# Reading a nanobody interface on a HIRAN domain protein

The target is a HIRAN domain-containing protein from Pelagibacterium luteolum: MAFAAGGAAPAFASTVRSARSWEMATYVCNTDNCALPPVAGANLTLSPDPSRAYDTQSVLLEHNGQKLGYLPRHIGHLVSGMLSLGIPIEAQVRRVRTAPRLKIDIALKASA

The starting binder is a 112-residue nanobody: EVQLVESGGGLVQAGGSLRLSCVASGISSLSDFMAWYRQPPGNERDWVATIFGRRIFYADSVKGRFTVSRDNAKNTLYLQMNSLEPEDTATYYCWDVIAEIWGQGTLVTVSS

The two are predicted to dock like this:
């Protein structure tokens, strides 16, 4: 009588983390030309910027048509690829500090 | 306590191949949203490749030479690197984007 191998390990099935719901804290780089800082809770527009010299995979962040800056390089490259595949990504301002210089903390979210 | 551990790095001649592994340990498995980055000596980390669900995409500099795969039963992400060039010399990191966990890195040195 053949003994069937044990079934799938339950521990593996119980810990799958889905990309269906993803959130990451990050910040806006290159804010030197931001004339009007956003407020906490503001939703931002993400736009890949392939015309940017020496970083064609950058992602521009805007609010009300105004440029705020860019995602950090390693995050921008990741997000640019996702946006090019049509994966929707939301960006929301979490905190703004204006002194000694402008710092904009944001959350990125992707959902299916 | 979750850790990612890269392995498979080493010294290889130009034109050679290496396969890197990234193993997750602890109570969780690899997420559906993983990436490979590399940090050349004296430089910032550069994006190499992403796996997001079933979608895999690569930096232009590695397309056609590098292949990402995963083995969920072994809780392992792979990076197959073929036709290696000296500019591929770097410490390679895996990143679980959902868990926001980086591995410790594995050094790849490509000699001419």
């Amino acid at each position: 009588m053949a003994f069937a191998a044990g079934g799938a390990a339950p521990a593996f099935a119980s810990t799958v983390r889905s990309a269906r719901s993803w959130e990451m804290a990050t910040y806006v780089c290159n804010t030197d030309n931001c004339a009007l800082p956003p407020v906490a809770g503001a939703n931002l527009t993400l736009s890949p910027d392939p015309s940017r010299a020496y970083d064609t995979q950058s992602v521009l962040l805007e609010h009300n048509g105004q440029k705020l800056g860019y995602l950090p390089r390693h995050i921008g490259h990741l997000v640019s690829g996702m946006l090019s595949l049509g994966i929707p990504i939301e960006a929301q301002v979490r905190r703004v500090r204006t002194a000694p210089r402008l710092k904009i903390d944001i959350a990125l979210k992707a959902s299916a | 306590e979750v850790q990612l551990v890269e392995s498979g790095g080493g010294l290889v001649q130009a034109g050679g191949s290496l396969r890197l592994s990234c193993v997750a340990s602890g109570i969780s498995s690899l997420s559906d949203f993983m990436a490979w980055y590399r940090q050349p000596p004296g430089n910032e980390r550069d994006w190499v490749a992403t796996i997001f669900g079933r979608r895999i995409f690569y930096a232009d500099s590695v397309k056609g030479r590098f292949t990402v795969s995963r083995d969920n039963a072994k809780n392992t992400l792979y990076l197959q690197m073929n036709s290696l060039e000296p500019e591929d010399t770097a410490t390679y990191y895996c990143w679980d984007v959902i868990a926001e966990i980086w591995g410790q890195g594995t050094l790849v040195t490509v000699s001419s």

Positions are counted sequentially along each chain, not by an antibody numbering scheme. Every structure and outcome here is computed, and none has been checked by experiment.

The site combines a helical face of the target (R73, H74, L78, M82, L85) with strand residues W22 and M24 and loop residue I87. The starting binder covers it with all three of its variable loops, CDR1 to CDR3, and part of its framework. Most contacts are nonpolar, although binder D46 forms a salt bridge with target R73.

## S to G at position 28

Binder S28, in CDR1, has no steady contact with the target. Think of glycine here as a predicted upgrade to binding, and the substitution is carried forward.

G28 makes no lasting contact either, but the binder shifts and its W102 leaves target H74. The contacts do not explain the gain. Glycine may allow the loop a more suitable backbone shape.

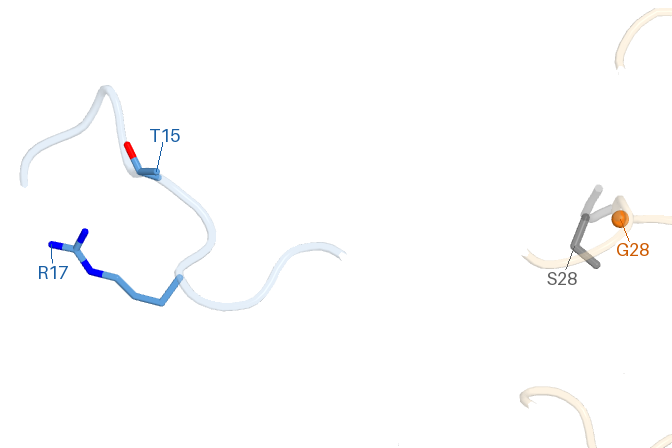
S to G at position 28 near target T15 and R17, with the old side chain gray, the new one orange and target residues blue. The close-ups each come from a single predicted structure, whose polar contacts are dashed; a bond that most other predictions lack is treated as absent in the text.

## V to F at position 97

Binder V97, in CDR3, rests against target W22 and L78. What phenylalanine does to predicted binding is weaken it sharply, so valine stays.

The model cannot place this binder with confidence. A ring is probably too bulky for the space valine occupies.

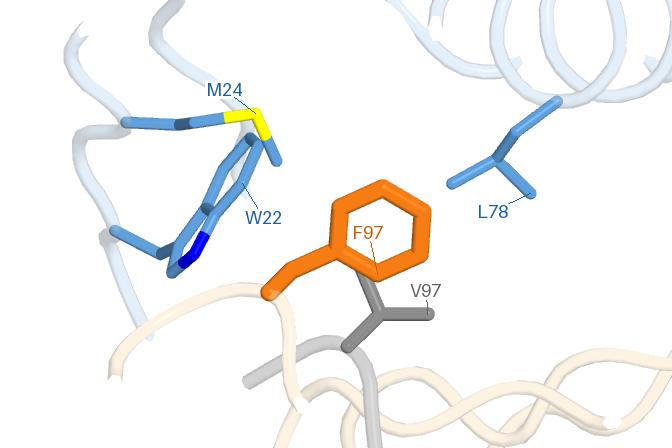
V to F at position 97, with target W22, M24 and L78.

## F to H at position 52

Binder F52, in CDR2, touches target M82, I87 and A112. The predicted binding outcome for histidine, against the best design so far, is a large loss.

No reliable pose emerges, and the substitution is dropped. Histidine is smaller and more polar than phenylalanine, which likely suits these nonpolar neighbors poorly.

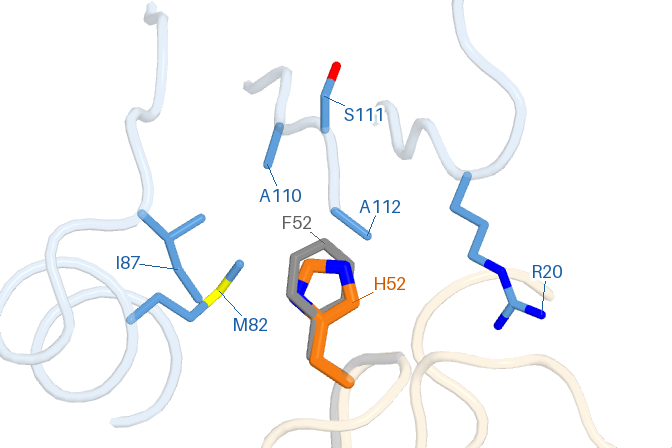
F to H at position 52, superimposed, with target R20, M82, I87 and A110 to A112.

## F to L at position 33

Binder F33, in CDR1, lies against target W22, L78 and M82. The model estimates that leucine diminishes binding, so it is not kept.

L33 still reaches W22 and M82 but loses L78. The pose moves, bringing binder W47 to target Q57 and binder R55 to target L85. Leucine is hydrophobic too, but apparently fills this space less well than a flat ring.

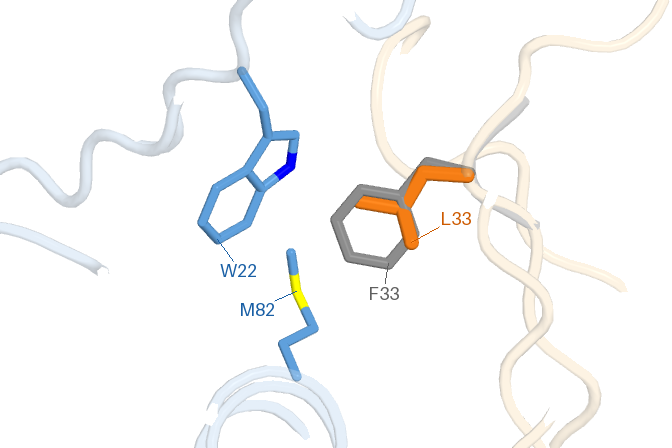
F to L at position 33, superimposed, with target W22 and M82.

## D to F at position 32 and V to R at position 97

Binder D32, in CDR1, forms a salt bridge with target R20, while V97 touches target W22 and L78. Bearing both substitutions, the binder is predicted to bind much less strongly, and neither is kept.

Its placement is uncertain. One change removes a charge pair and the other puts a long, charged side chain at a nonpolar spot, so either could be responsible.

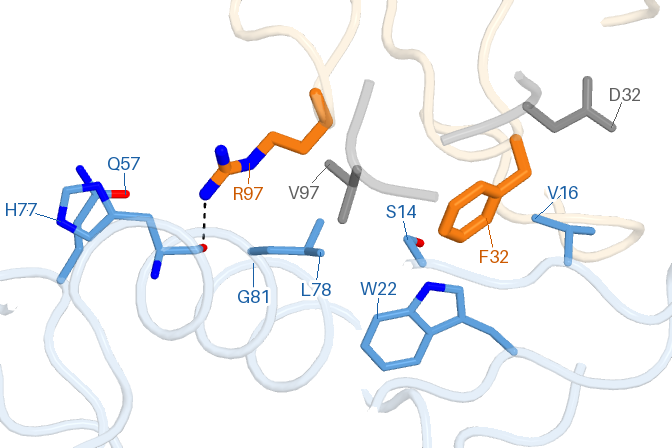
D to F at position 32 and V to R at position 97, with target residues including W22, H77 and L78.

## F to W at position 52

Binder F52 meets target M82, I87 and A112. Think of tryptophan as an upgrade to predicted binding, making this the best design so far.

W52 keeps those partners and adds R20, W22, A110 and S111. Elsewhere, binder W47 gains a backbone hydrogen bond to target H77, and binder W102 returns to target H74. The larger ring seems to span the helix and neighboring strands. Together with the histidine result, this suggests a preference for broad hydrophobic surface.

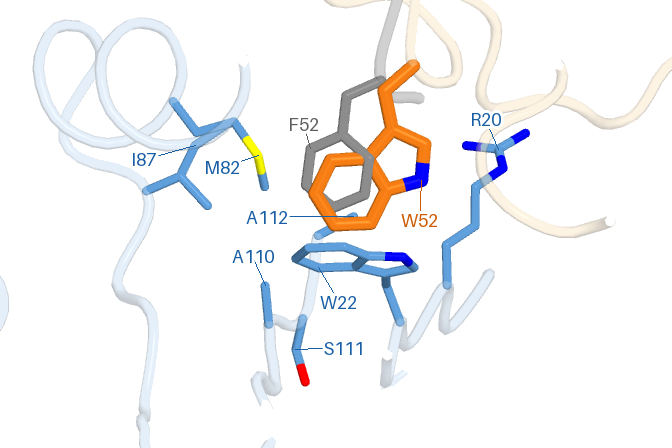
F to W at position 52, with target R20, W22, M82, I87 and A110 to A112.

## F to I at position 33 and T to D at position 50

Binder F33 contacts target W22, L78 and M82, and T50, in CDR2, also touches L78. What this pair does to modelled binding is weaken it greatly, so both are discarded.

The model finds no dependable arrangement. Losing the ring could hurt, as could burying a negative charge beside a leucine, and this design cannot separate the two.

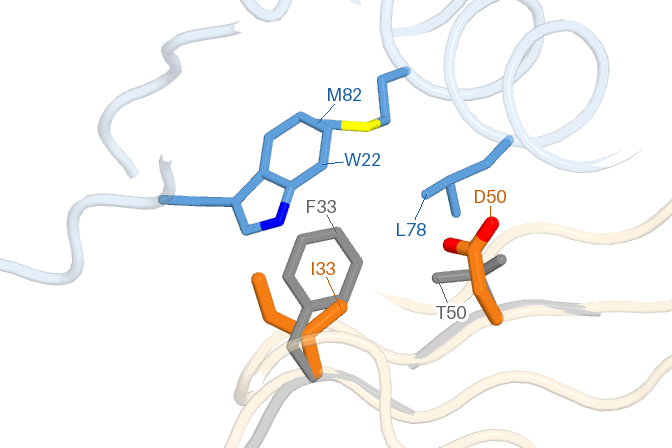
F to I at position 33 and T to D at position 50, superimposed, with target W22, L78 and M82.

## T to A at position 50 and F to M at position 57

Binder T50 touches target L78, while F57, also in CDR2, lies along target G81, M82 and L85. The predicted binding outcome, compared with the best design so far, is a gain, and both substitutions are carried forward.

A50 only grazes L78, M57 keeps the phenylalanine's partners, and binder W47 now reaches L78. A smaller residue beside a flexible one may let the binder settle against the helix, though neither can be credited alone.

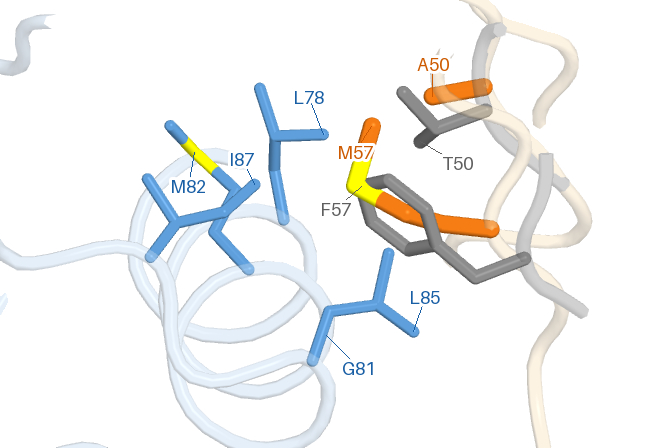
T to A at position 50 and F to M at position 57, with target L78, G81, M82, L85 and I87.

## D to L at position 32 and F to Y at position 33

Binder D32 pairs with target R20, and F33 sits among target W22, L78 and M82. The model estimates that these substitutions greatly diminish binding, and they are set aside.

In the shifted pose, L32 has no steady partner and Y33 touches only target A112. Binder W52 also loses target R20, S21 and A110. Both the missing charge and the added hydroxyl are plausible causes.

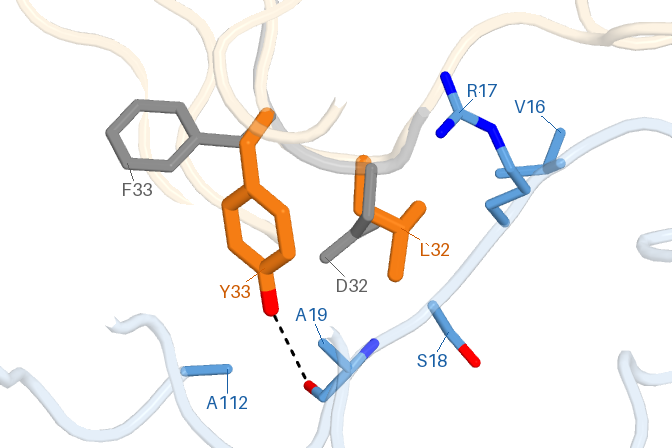
D to L at position 32 and F to Y at position 33, superimposed, with target V16 to A19 and A112.

## F to W at position 33

Binder F33 shares target W22 and M82 with W52, and also touches L78. Bearing tryptophan here, the binder is expected to bind far less strongly, so phenylalanine stays.

W33 keeps the same partners, but binder W52 loses M82. The two large rings may crowd each other, although the contacts alone hardly explain so large a drop.

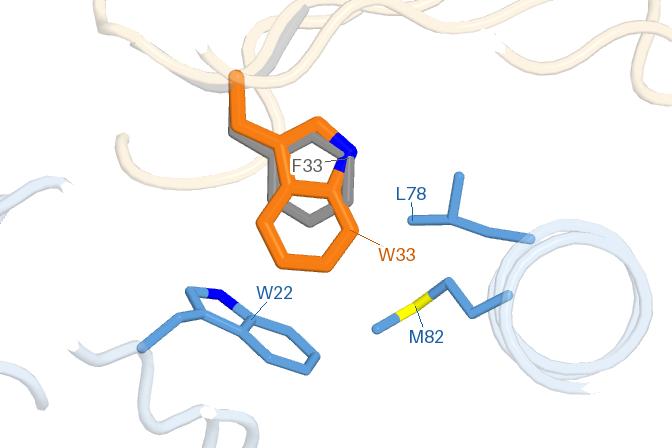
F to W at position 33, superimposed, with target W22, L78 and M82.

## I to V at position 98

Binder I98, in CDR3, just brushes target W22. Think of valine as roughly neutral for predicted binding, so the best design so far stands.

V98 makes the same faint contact. The carbon that is removed probably contributes little at this edge of the interface.

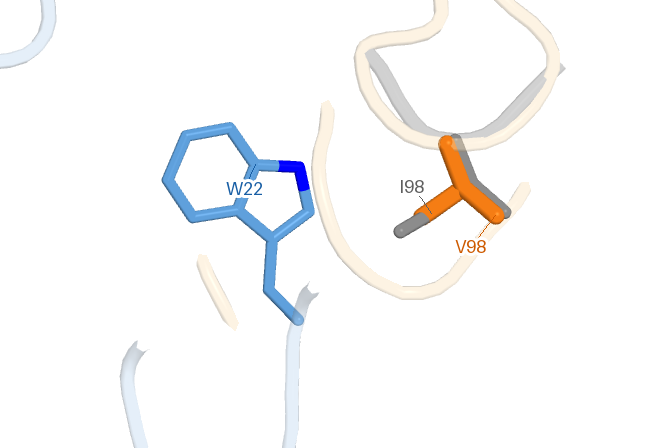
I to V at position 98, with target W22.

## F to E at position 33

Binder F33 is surrounded by target W22, L78 and M82. What glutamate does to predicted binding is weaken it severely, and it is dropped.

No trustworthy pose results. Burying a carboxylate strips away its water, and these neighbors likely offer little in return.

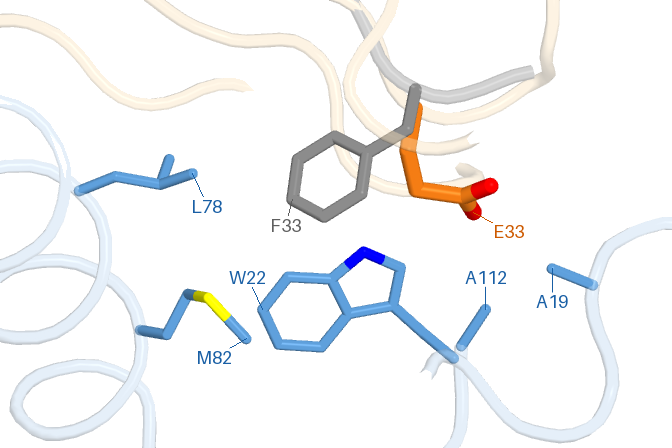
F to E at position 33, with target A19, W22, L78, M82 and A112.

## F to Y at position 33

This design adds only a hydroxyl to the ring that contacts target W22, L78 and M82. The computed binding outcome, against the best design so far, is a large loss, so it is not kept.

The binder shifts, and Y33 leaves those partners to touch target A112 and hydrogen-bond with the backbone of target A19. The D32 salt bridge to target R20 breaks, and binder W47 loses target L78 and G81. The hydroxyl seems not to fit the nonpolar patch, and it could alone account for the earlier loss alongside L32.

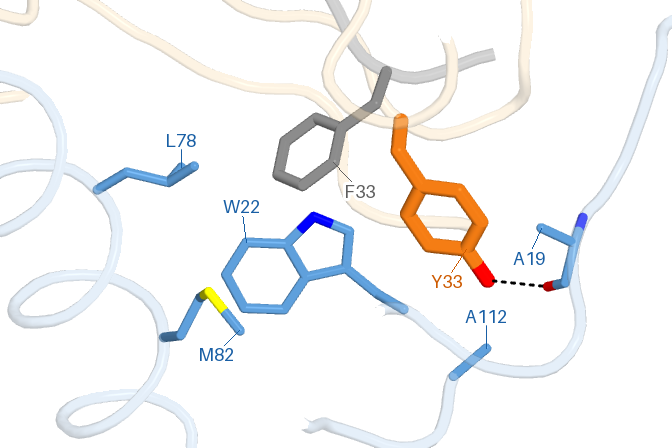
F to Y at position 33, with target A19, W22, L78, M82 and A112.

## F to G at position 33

Glycine removes the side chain that meets target W22, L78 and M82. The model estimates that this greatly diminishes binding, and phenylalanine stays.

G33 merely skims target A19. The pose moves, and binder D32 and W52 exchange target R20 for A19, breaking the salt bridge. The ring probably helps hold its neighbors in register.

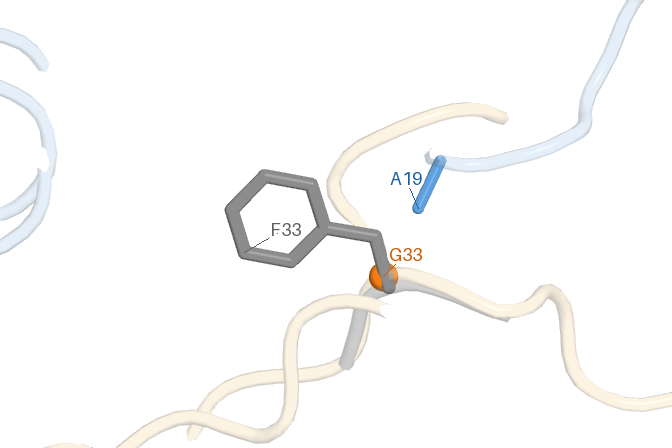
F to G at position 33, superimposed, with target A19.

## F to Y at position 33 and I to A at position 98

Binder F33 contacts target W22, L78 and M82, whereas I98 only grazes W22. Bearing both substitutions, the binder is predicted to bind much less strongly, and neither is kept.

In the altered pose, Y33 touches target W22 and A112, A98 has no steady partner, and the D32 salt bridge is lost. Tyrosine alone gives a large predicted loss, so little can be learned about alanine.

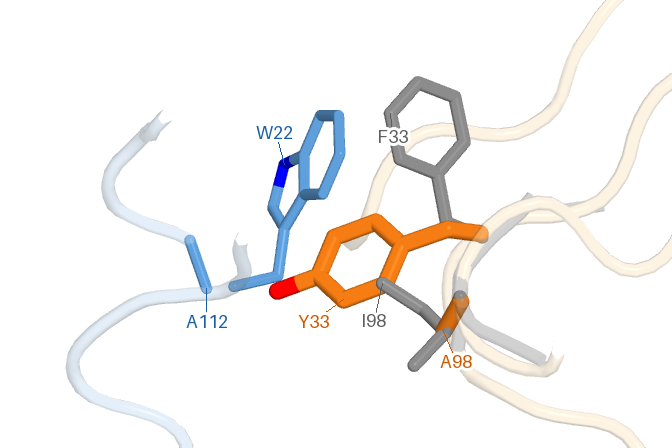
F to Y at position 33 and I to A at position 98, superimposed, with target W22 and A112.

## A to Y at position 50 and R to F at position 55

Binder A50 lightly touches target L78, and R55, in CDR2, leans on target I87. Think of this pair as a major predicted downgrade to binding, and it is discarded.

Y50 reaches target L78, G81, M82 and L85, with a hydrogen bond to the M82 backbone, while F55 touches target L85, I87 and A112. However, binder W47 loses L78 and G81, and binder W52 loses target S111. Added bulk may displace useful contacts, though either substitution could be the cause.

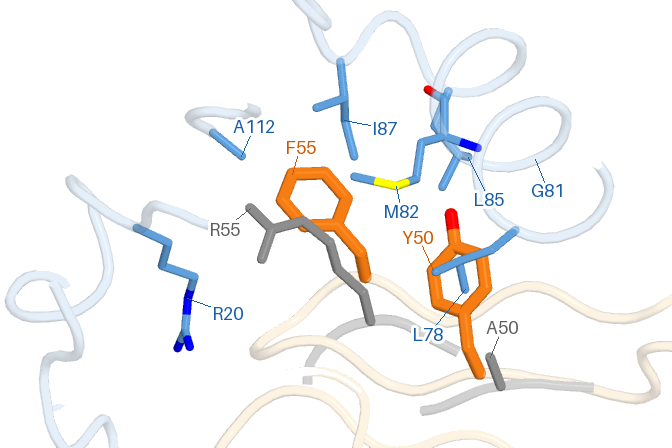
A to Y at position 50 and R to F at position 55, with target residues including L78, M82, L85 and I87.

## F to Y at position 33 and G to N at position 53

Binder F33 rests on target W22, L78 and M82, and G53, in CDR2, is in faint contact with target R20. What these substitutions do to expected binding is weaken it sharply, so neither is kept.

The model cannot settle on a pose. Tyrosine could explain the loss by itself, leaving the effect of asparagine unknown.

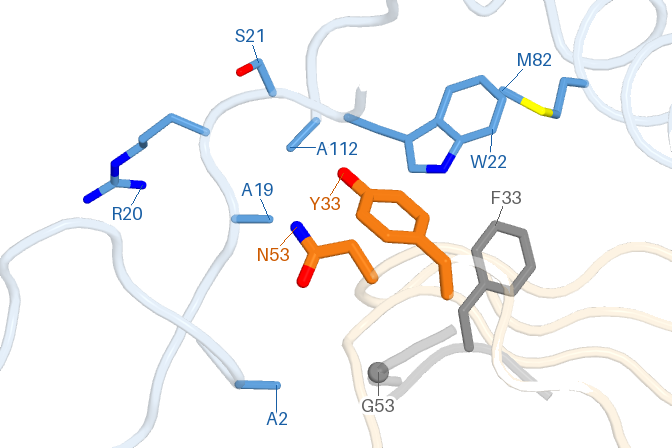
F to Y at position 33 and G to N at position 53, with target residues including R20, W22, M82 and A112.

## The best design overall

The best design carries G28, A50, W52 and M57. It is predicted to bind far better than the starting nanobody, with a confidently modelled interface.

Its sequence is: EVQLVESGGGLVQAGGSLRLSCVASGIGSLSDFMAWYRQPPGNERDWVAAIWGRRIMYADSVKGRFTVSRDNAKNTLYLQMNSLEPEDTATYYCWDVIAEIWGQGTLVTVSS

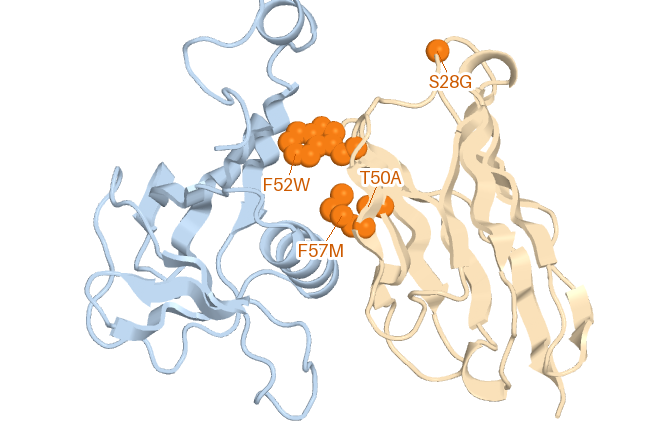
The final complex, with the target pale blue, the binder pale orange and side chains that differ from the start as orange spheres.

## What this target wants from a binder

The predictions favor a closely fitted hydrophobic core over target W22, L78 and M82. Binder position 33 does best with phenylalanine, since the smaller, larger and more polar replacements all fare worse. Position 52 favors tryptophan, which extends across the neighboring strands, and position 97 favors compact valine over phenylalanine. Along the helix, alanine at 50 and methionine at 57 are favored as a pair.

Around that core, the best model has salt bridges from binder D32 and D46 to target R20 and R73, with binder Y37, W47, W95 and W102 against the helix. Most of these are never varied, so their importance is inferred. Away from the core, glycine is favored at 28, and 98 accepts isoleucine or valine.

The predictions argue against polar groups or extra bulk at 33, histidine at 52, and added contacts that come at the expense of those already made by W47 and W52.